Researcher: The target is 7,8-dihydroneopterin aldolase from Clostridia: MDRIKITGLRVFAYHGVLDREQEEGQPFVLDLILGVDLEKPCRTDQVEDTINYAEVCDVVRDAMTGCKYRLIERAAQEVASKLLRKYEDLEEVTVILKKPRAPIPADFEMVAVEITRRREGIHHA

The starting binder is a nanobody, numbered sequentially along its chain: QLQLVESGGGLVQAGGSMRLSCAASRNIRDFAVGWHRQAPGKQRELVAKIQGLKTNYADSVKGRFTISRDNTKNTVYLQMNSLKVEDTAVYYCAAYDPFEEEEYWGQGTQVTVSS

Backbone model:
Amino acid sequence: MDRIKITGLRVFAYHGVLDREQEEGQPFVLDLILGVDLEKPCRTDQVEDTINYAEVCDVVRDAMTGCKYRLIERAAQEVASKLLRKYEDLEEVTVILKKPRAPIPADFEMVAVEITRRREGIHHA
Amino acid sequence: QLQLVESGGGLVQAGGSMRLSCAASRNIRDFAVGWHRQAPGKQRELVAKIQGLKTNYADSVKGRFTISRDNTKNTVYLQMNSLKVEDTAVYYCAAYDPFEEEEYWGQGTQVTVSS
Repeated sequence: MDRIKITGLRVFAYHGVLDREQEEGQPFVLDLILGVDLEKPCRTDQVEDTINYAEVCDVVRDAMTGCKYRLIERAAQEVASKLLRKYEDLEEVTVILKKPRAPIPADFEMVAVEITRRREGIHHA
Repeated sequence: QLQLVESGGGLVQAGGSMRLSCAASRNIRDFAVGWHRQAPGKQRELVAKIQGLKTNYADSVKGRFTISRDNTKNTVYLQMNSLKVEDTAVYYCAAYDPFEEEEYWGQGTQVTVSS
């Protein structure tokens, strides 16, 4: 499966369990891995035949700043859902959402969640 | 690595209005950006600050000054209305990068309010 990768996307946002986190905000860093067939744009050299990564960055920023979630898992899920909804050709998305300044009394470099979501072909609900 | 250039300063009559601009050499969407001022013989003071959707103002300027930004132009503005002689100062733009934890300052622009 071909992939488009966006690494180190920086977004200042307000997700967190603590009131201080939701009021003051903090830096987040995202990596995105977009599973998509790139055969056509590789042949045609046309921007309309691929997923525009500049647009992806805007969608991700909107998802990260449009709501305040308690959990970065939930924020990552929202990012994945919006990308799959917007891009019909997107087969799979991996979202790595990093929280470099997690307010936890522990000695670590950062906390992150990594989720992968795939386009469903048939719904049973 | 980040340059900040203030503009829009000058001479204005008391009661007048003026808009300051702080143009950044690159994207500062996620930075904390503030306007500071320093009158002769006084300490530099924070006037207004913007980060994300949050704005803060010094009590002396509330209701008269408005900070805003245009991320498409990498520019932060300070709209100053109902200007007073005591607003006379050099106004500095400062930006804080929350990712690299670095602070940047412009060279300042003079604002003079005449009575």

Modeller: All structures and binding outcomes here are computed predictions, not measurements.

Researcher: In the binder's CDR2, Gly52 only grazes the target's Tyr14. Is the G52V variant predicted to bind more tightly or more loosely than the starting design?

Modeller: More tightly, so it becomes the reference, the design that substitutions are made in and compared with. Val52 rests against the target's Phe12, Tyr14 and Thr65, and binder Lys54 gains a salt bridge to target Glu23. Valine probably covers a hydrophobic patch that glycine, with no side chain, leaves bare.

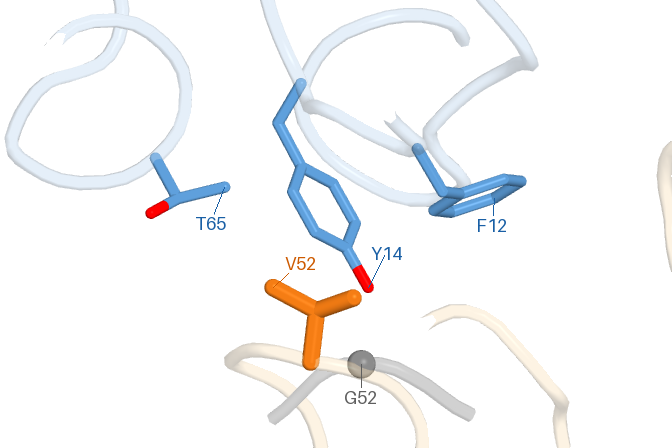
G52V is shown with the old residue in gray, the new in orange, and the target's Phe12, Tyr14 and Thr65 in blue. In every panel, a dashed line is a polar contact in that particular model; a bond that most other predictions lack is treated as absent in the text.

Researcher: Next door, binder Gln51 lies against target Phe12, and its backbone hydrogen-bonds to target Tyr14. Does the Q51F variant bind more tightly than the reference?

Modeller: No, predicted binding is far weaker. The variant has no reliable modelled pose, so its contacts are unknown. A rigid ring may fit poorly where glutamine sits.

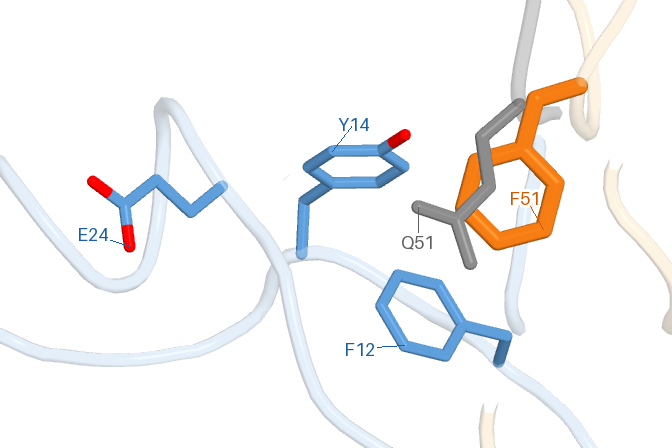
Q51F is shown with the target's Phe12, Tyr14 and Glu24.

Researcher: Binder Val52 touches the target's Phe12, Tyr14 and Thr65. Would V52W be expected to mature affinity?

Modeller: No, it sharply erodes predicted affinity, and valine stays. No convincing arrangement of the complex emerges. Tryptophan is plausibly too large for the space that valine fills.

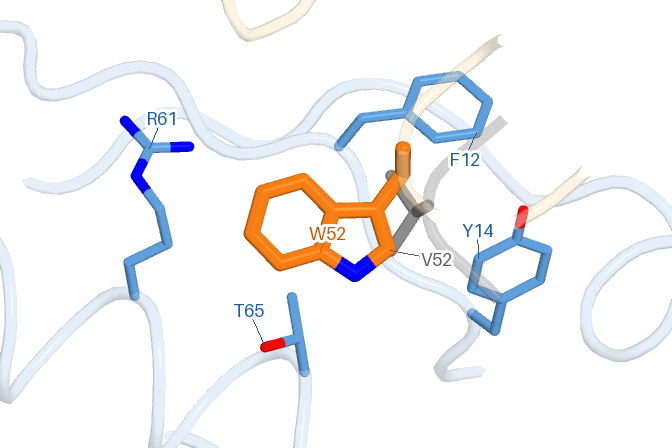
V52W is shown with the target's Phe12, Tyr14, Arg61 and Thr65.

Researcher: Binder Lys54, also in CDR2, touches the target's Tyr14 and Glu23, forming a salt bridge with the glutamate and a hydrogen bond to its backbone. Is the K54E variant a tighter or a looser binder?

Modeller: Neither; predicted affinity about matches the reference, which keeps lysine. Glu54 still touches target Tyr14 and pairs with target Lys68 instead. Trading one salt bridge for another may explain why the charge reversal is tolerated.

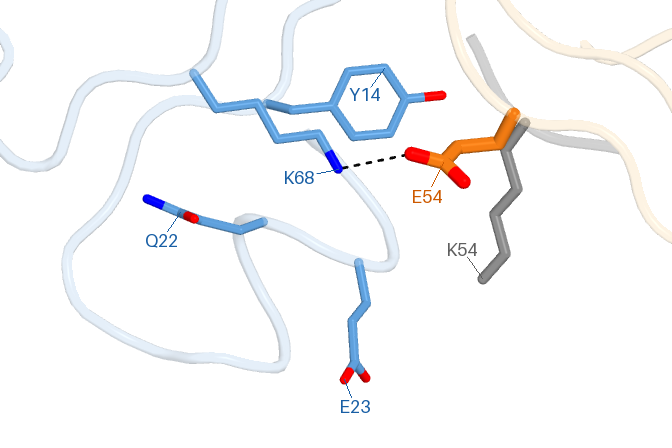
K54E is shown with the target's Tyr14, Gln22, Glu23 and Lys68.

Researcher: In CDR1, binder Arg29 leans on target Arg61, bringing two positive charges together. Does R29F tighten binding?

Modeller: No, computed binding is essentially unchanged, and arginine stays. Phe29 also rests on target Arg61, without the like charge. Apparently, replacing that charge with a phenyl ring is not enough to help.

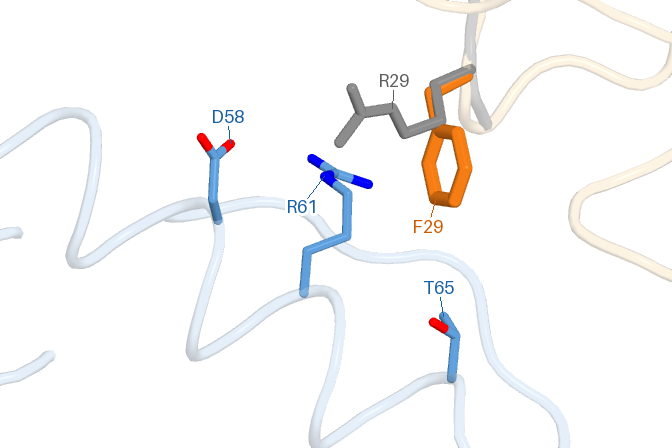
R29F is shown with the target's Asp58, Arg61 and Thr65.

Researcher: Would K54F mature affinity? It replaces the binder lysine that contacts the target's Tyr14 and Glu23.

Modeller: No, predicted affinity falls steeply, and the binder cannot be placed with confidence. Since glutamate is tolerated, losing the positive charge is unlikely to be the whole cause. The position may prefer a polar side chain.

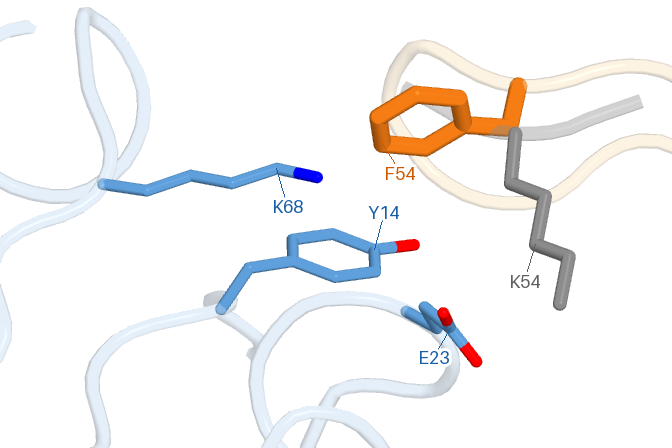
K54F is shown with the target's Tyr14, Glu23 and Lys68.

Researcher: Binder Asp30 in CDR1 touches the target's Val11 and Phe12, hydrogen-bonds to the latter's backbone, and forms a salt bridge with target Arg61. Does D30N make binding tighter or looser?

Modeller: Tighter in the prediction, and it joins G52V in the reference. Asn30 gives up the salt bridge, keeps the other contacts and adds a hydrogen bond to the backbone of target Arg10. An amide can donate hydrogen bonds as well as accept them, which probably suits this strand better than a carboxylate does.

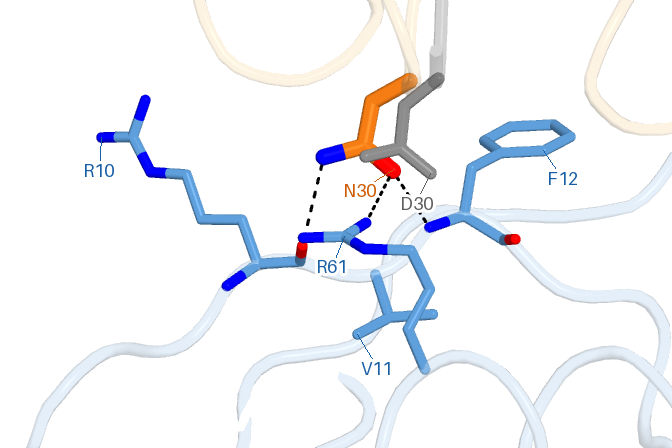
D30N is shown with the target's Arg10, Val11, Phe12 and Arg61.

Researcher: V52L lengthens the binder side chain that meets the target's Phe12, Tyr14 and Thr65. Does this variant bind more tightly?

Modeller: No, modelled binding is weaker. Leu52 touches the same residues, so its partners do not explain the loss. Valine's compact shape, branched close to the backbone, may simply fit better.

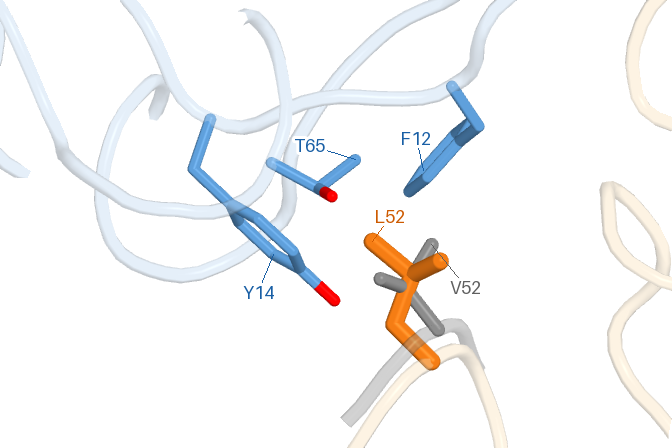
V52L is shown with the target's Phe12, Tyr14 and Thr65.

Researcher: Binder Gln51 has its contact with target Phe12 and its backbone bond to target Tyr14. Would Q51M count as affinity-maturing?

Modeller: No, it erodes predicted affinity. Met51 still touches Phe12 but loses the hydrogen bond, and binder Leu53 takes over from Lys54 against target Tyr14. That suggests an unfavorable shift of the loop.

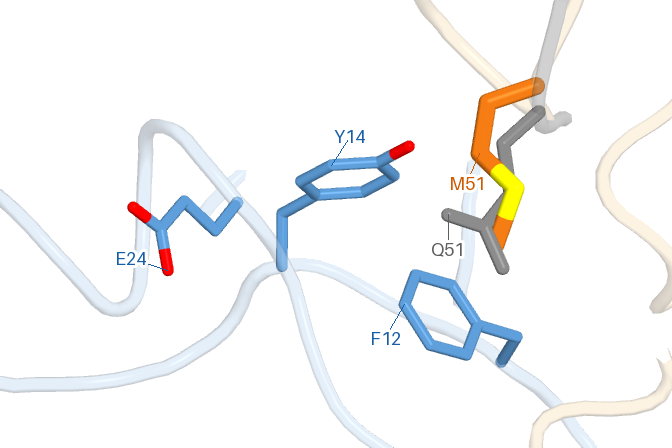
Q51M is shown with the target's Phe12, Tyr14 and Glu24.

Researcher: Q51L puts a branched hydrocarbon in place of that glutamine, beside the target's Phe12 and Tyr14. Tighter or looser?

Modeller: Looser, as modelled. Leu51 keeps both the packing and the backbone hydrogen bond, but binder Asn30 no longer packs against target Phe12. Leucine may disturb how CDR1 and CDR2 share that ring.

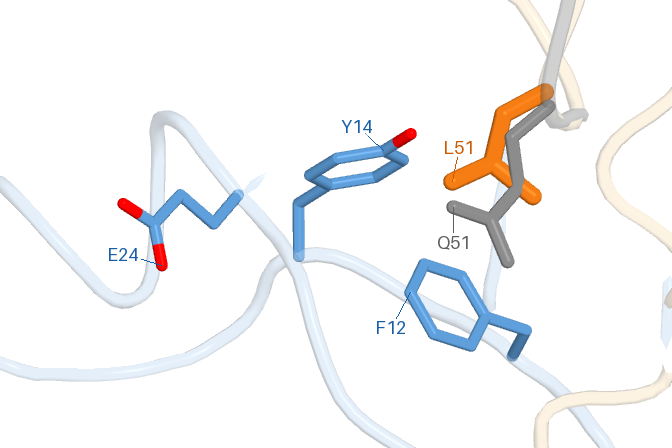
Q51L is shown with the target's Phe12, Tyr14 and Glu24.

Researcher: In CDR3, binder Phe99 lies across the target's Arg10, Val11 and Pro27, while its backbone hydrogen-bonds to target Arg101. Does the F99V variant bind more tightly?

Modeller: No, it is predicted to bind far more weakly, with no dependable pose to read contacts from. Valine is probably too short to cover the strand surface that the ring spans.

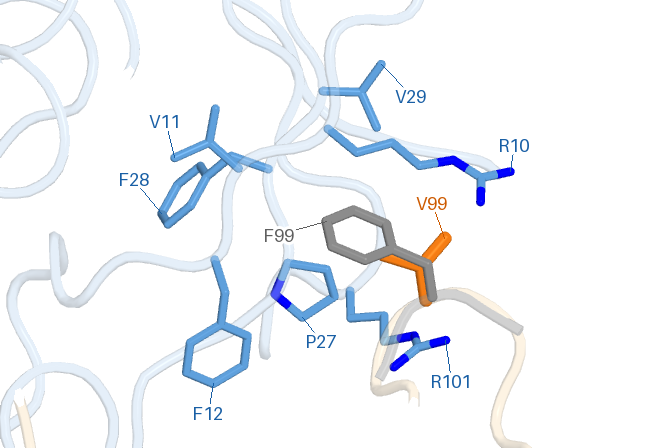
The F99V variant is laid onto the reference pose, with the target's Arg10, Val11, Pro27 and Arg101 among the residues drawn.

Researcher: Q51R brings a positive charge to where binder Gln51 meets the target's Phe12 and Tyr14. Would it mature affinity?

Modeller: No, computed affinity drops. Arg51 keeps both interactions and even adds a hydrogen bond to the backbone of target Glu24. The contacts do not account for the loss, and an extra bond evidently guarantees nothing.

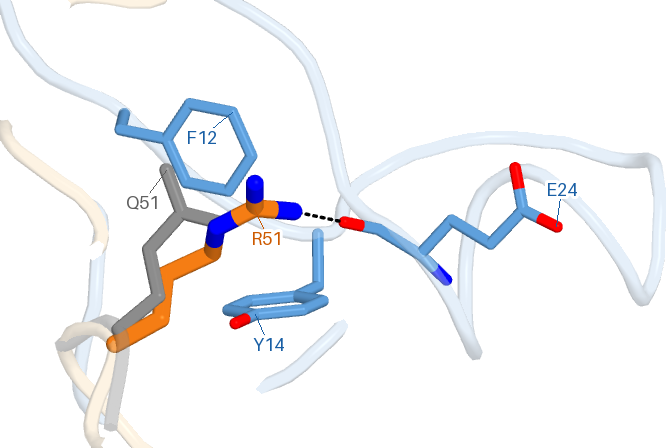
Q51R is shown with the target's Phe12, Tyr14 and Glu24.

Researcher: F99Y adds a hydroxyl to the binder ring that covers the target's Arg10, Val11 and Pro27. Is that variant tighter or looser?

Modeller: Neither; predicted affinity is about level, so phenylalanine stays. Tyr99 touches the target's Arg10, Pro27, Phe28 and Val29 and hydrogen-bonds to the target backbone at Val11 and Phe28, while the bond to target Arg101 disappears. The new bonds may only repay that loss and the cost of stripping water from the hydroxyl.

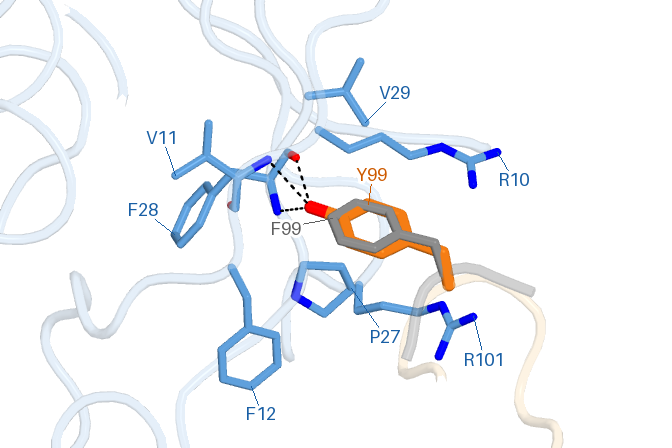
F99Y is shown with target residues including Arg10, Val11, Pro27, Phe28 and Val29.

Researcher: In the current reference, binder Arg29 forms a salt bridge with target Asp58 while still pressing against the like-charged target Arg61. Does R29W tighten binding?

Modeller: Yes, predicted binding is tighter, and R29W is carried forward. Trp29 loses the salt bridge but stays against target Arg61. Phenylalanine also removes the repulsion without a gain, albeit in an earlier reference, so the broader indole may matter, perhaps as a better cation–π partner for arginine.

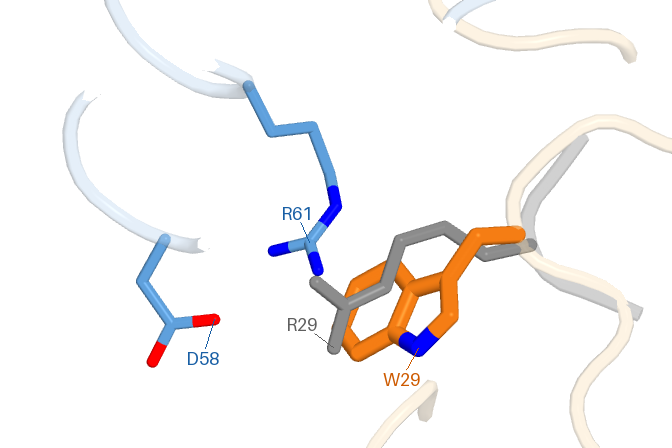
R29W is shown with the target's Asp58 and Arg61.

Researcher: Binder Lys54 now has just a hydrogen bond to the backbone of target Glu23. With D30N and R29W in place, would K54F mature affinity?

Modeller: No, it erodes predicted affinity in this background too. Phe54 settles against target Tyr14 but lacks the hydrogen bond. Ring packing alone seems a poor replacement for a polar group here.

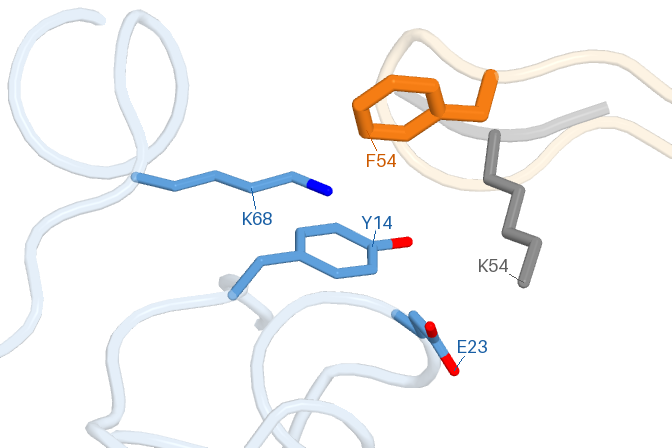
K54F is shown with the target's Tyr14, Glu23 and Lys68.

Researcher: Binder Gln51 still touches target Phe12 and bonds through its backbone to target Tyr14. Is Q51F tighter or looser in this background?

Modeller: Far looser, by prediction. Phe51 touches Phe12 but loses the bond to Tyr14. Binder Asn30 also loses its packing against target Val11 and its hydrogen bond to the backbone of target Phe12, so the disruption appears to spread to CDR1.

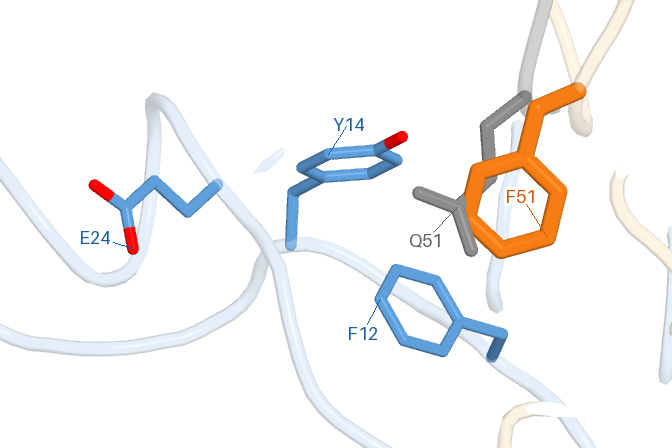
Q51F is shown with the target's Phe12, Tyr14 and Glu24.

Researcher: Binder Phe31 in CDR1 makes no consistent contact with the target. Does the F31D variant bind more tightly than the reference?

Modeller: Yes, it is predicted to, and it becomes the reference. Asp31 has no lasting target contact either, so the contacts leave the gain unexplained. An effect on loop shape or overall charge is possible, but speculative.

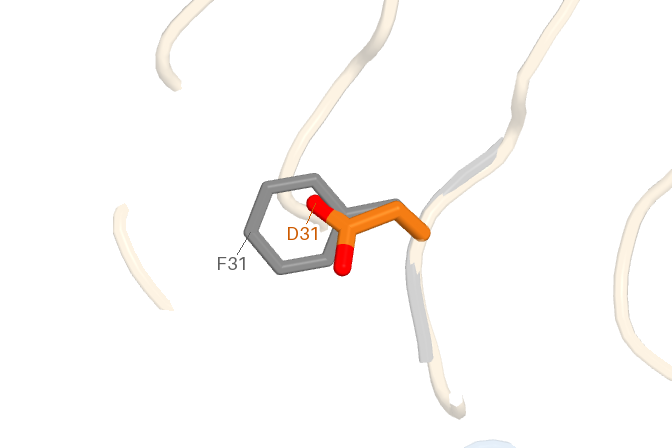
F31D is shown with no target residue near enough to draw.

Researcher: Binder Lys54 now rests on target Tyr14 and hydrogen-bonds to the backbone of target Glu23. Would K54H mature affinity?

Modeller: No, predicted affinity stays flat, and lysine remains. His54 keeps the Tyr14 contact without the hydrogen bond, so that bond looks dispensable. Histidine's polarity may be why its ring is tolerated where phenylalanine's is not.

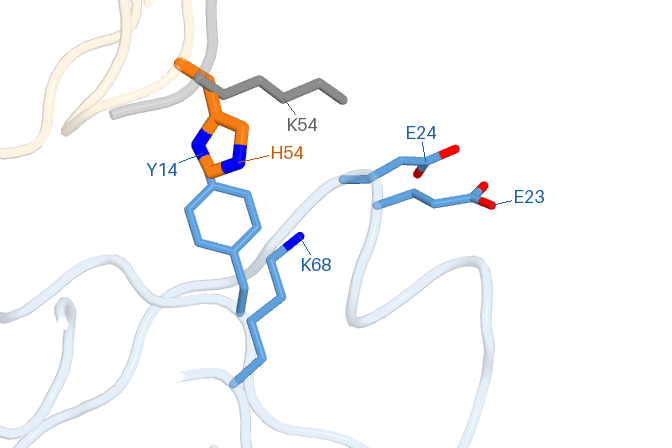
K54H is shown with the target's Tyr14, Glu23, Glu24 and Lys68.

Researcher: Q51I places isoleucine where binder Gln51 meets the target's Phe12 and Tyr14. Is the variant a tighter or a looser binder?

Modeller: A looser one, as computed. Ile51 preserves the Phe12 packing and the backbone bond to Tyr14, so the contacts offer no explanation. Glutamine's slim, neutral, polar side chain may support the loop in a way that none of these replacements does.

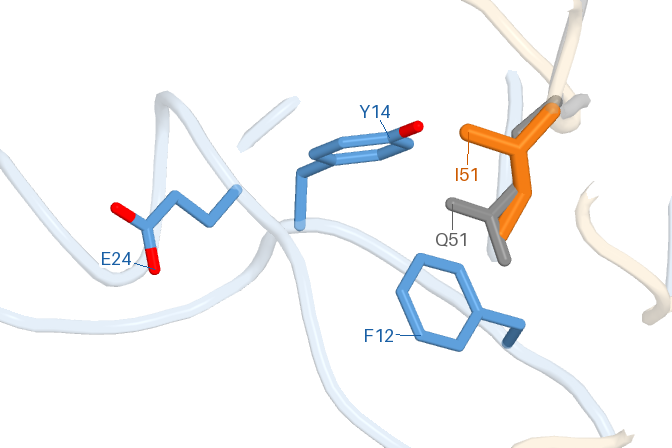
Q51I is shown with the target's Phe12, Tyr14 and Glu24.

Researcher: Which design comes out best overall?

Modeller: The one carrying R29W, D30N, F31D and G52V: QLQLVESGGGLVQAGGSMRLSCAASRNIWNDAVGWHRQAPGKQRELVAKIQVLKTNYADSVKGRFTISRDNTKNTVYLQMNSLKVEDTAVYYCAAYDPFEEEEYWGQGTQVTVSS

It is predicted to bind far better than the starting design, although confidence in its modelled interface is only moderate.

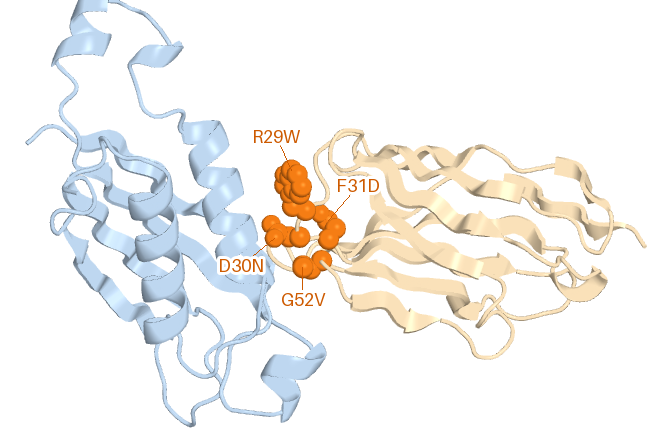
The whole final complex is shown with the target in pale blue, the binder in pale orange, and side chains that differ from the start as orange spheres.

Researcher: What does this target want from a binder?

Modeller: The predictions favor surrounding target Phe12 with all three loops, through binder Asn30, Gln51, Val52 and Pro98. In CDR1, they favor a broad aromatic ring at 29 against target Arg61 and a neutral amide at 30 to bond with the target's strand backbone. Aspartate is preferred to phenylalanine at 31, for unclear reasons.

In CDR2, they favor glutamine at 51, a compact hydrophobic valine at 52, and a polar residue at 54, where lysine, glutamate and histidine fare alike. In CDR3, position 99 suits phenylalanine or tyrosine. Binder Glu100 and Glu101 form salt bridges with target Arg10 and Arg101 respectively, though no variant tests them or Pro98.

The predictions argue against replacing the binder's Gln51 with hydrophobic residues or arginine, enlarging Val52, putting phenylalanine at 54, or shrinking Phe99 to valine.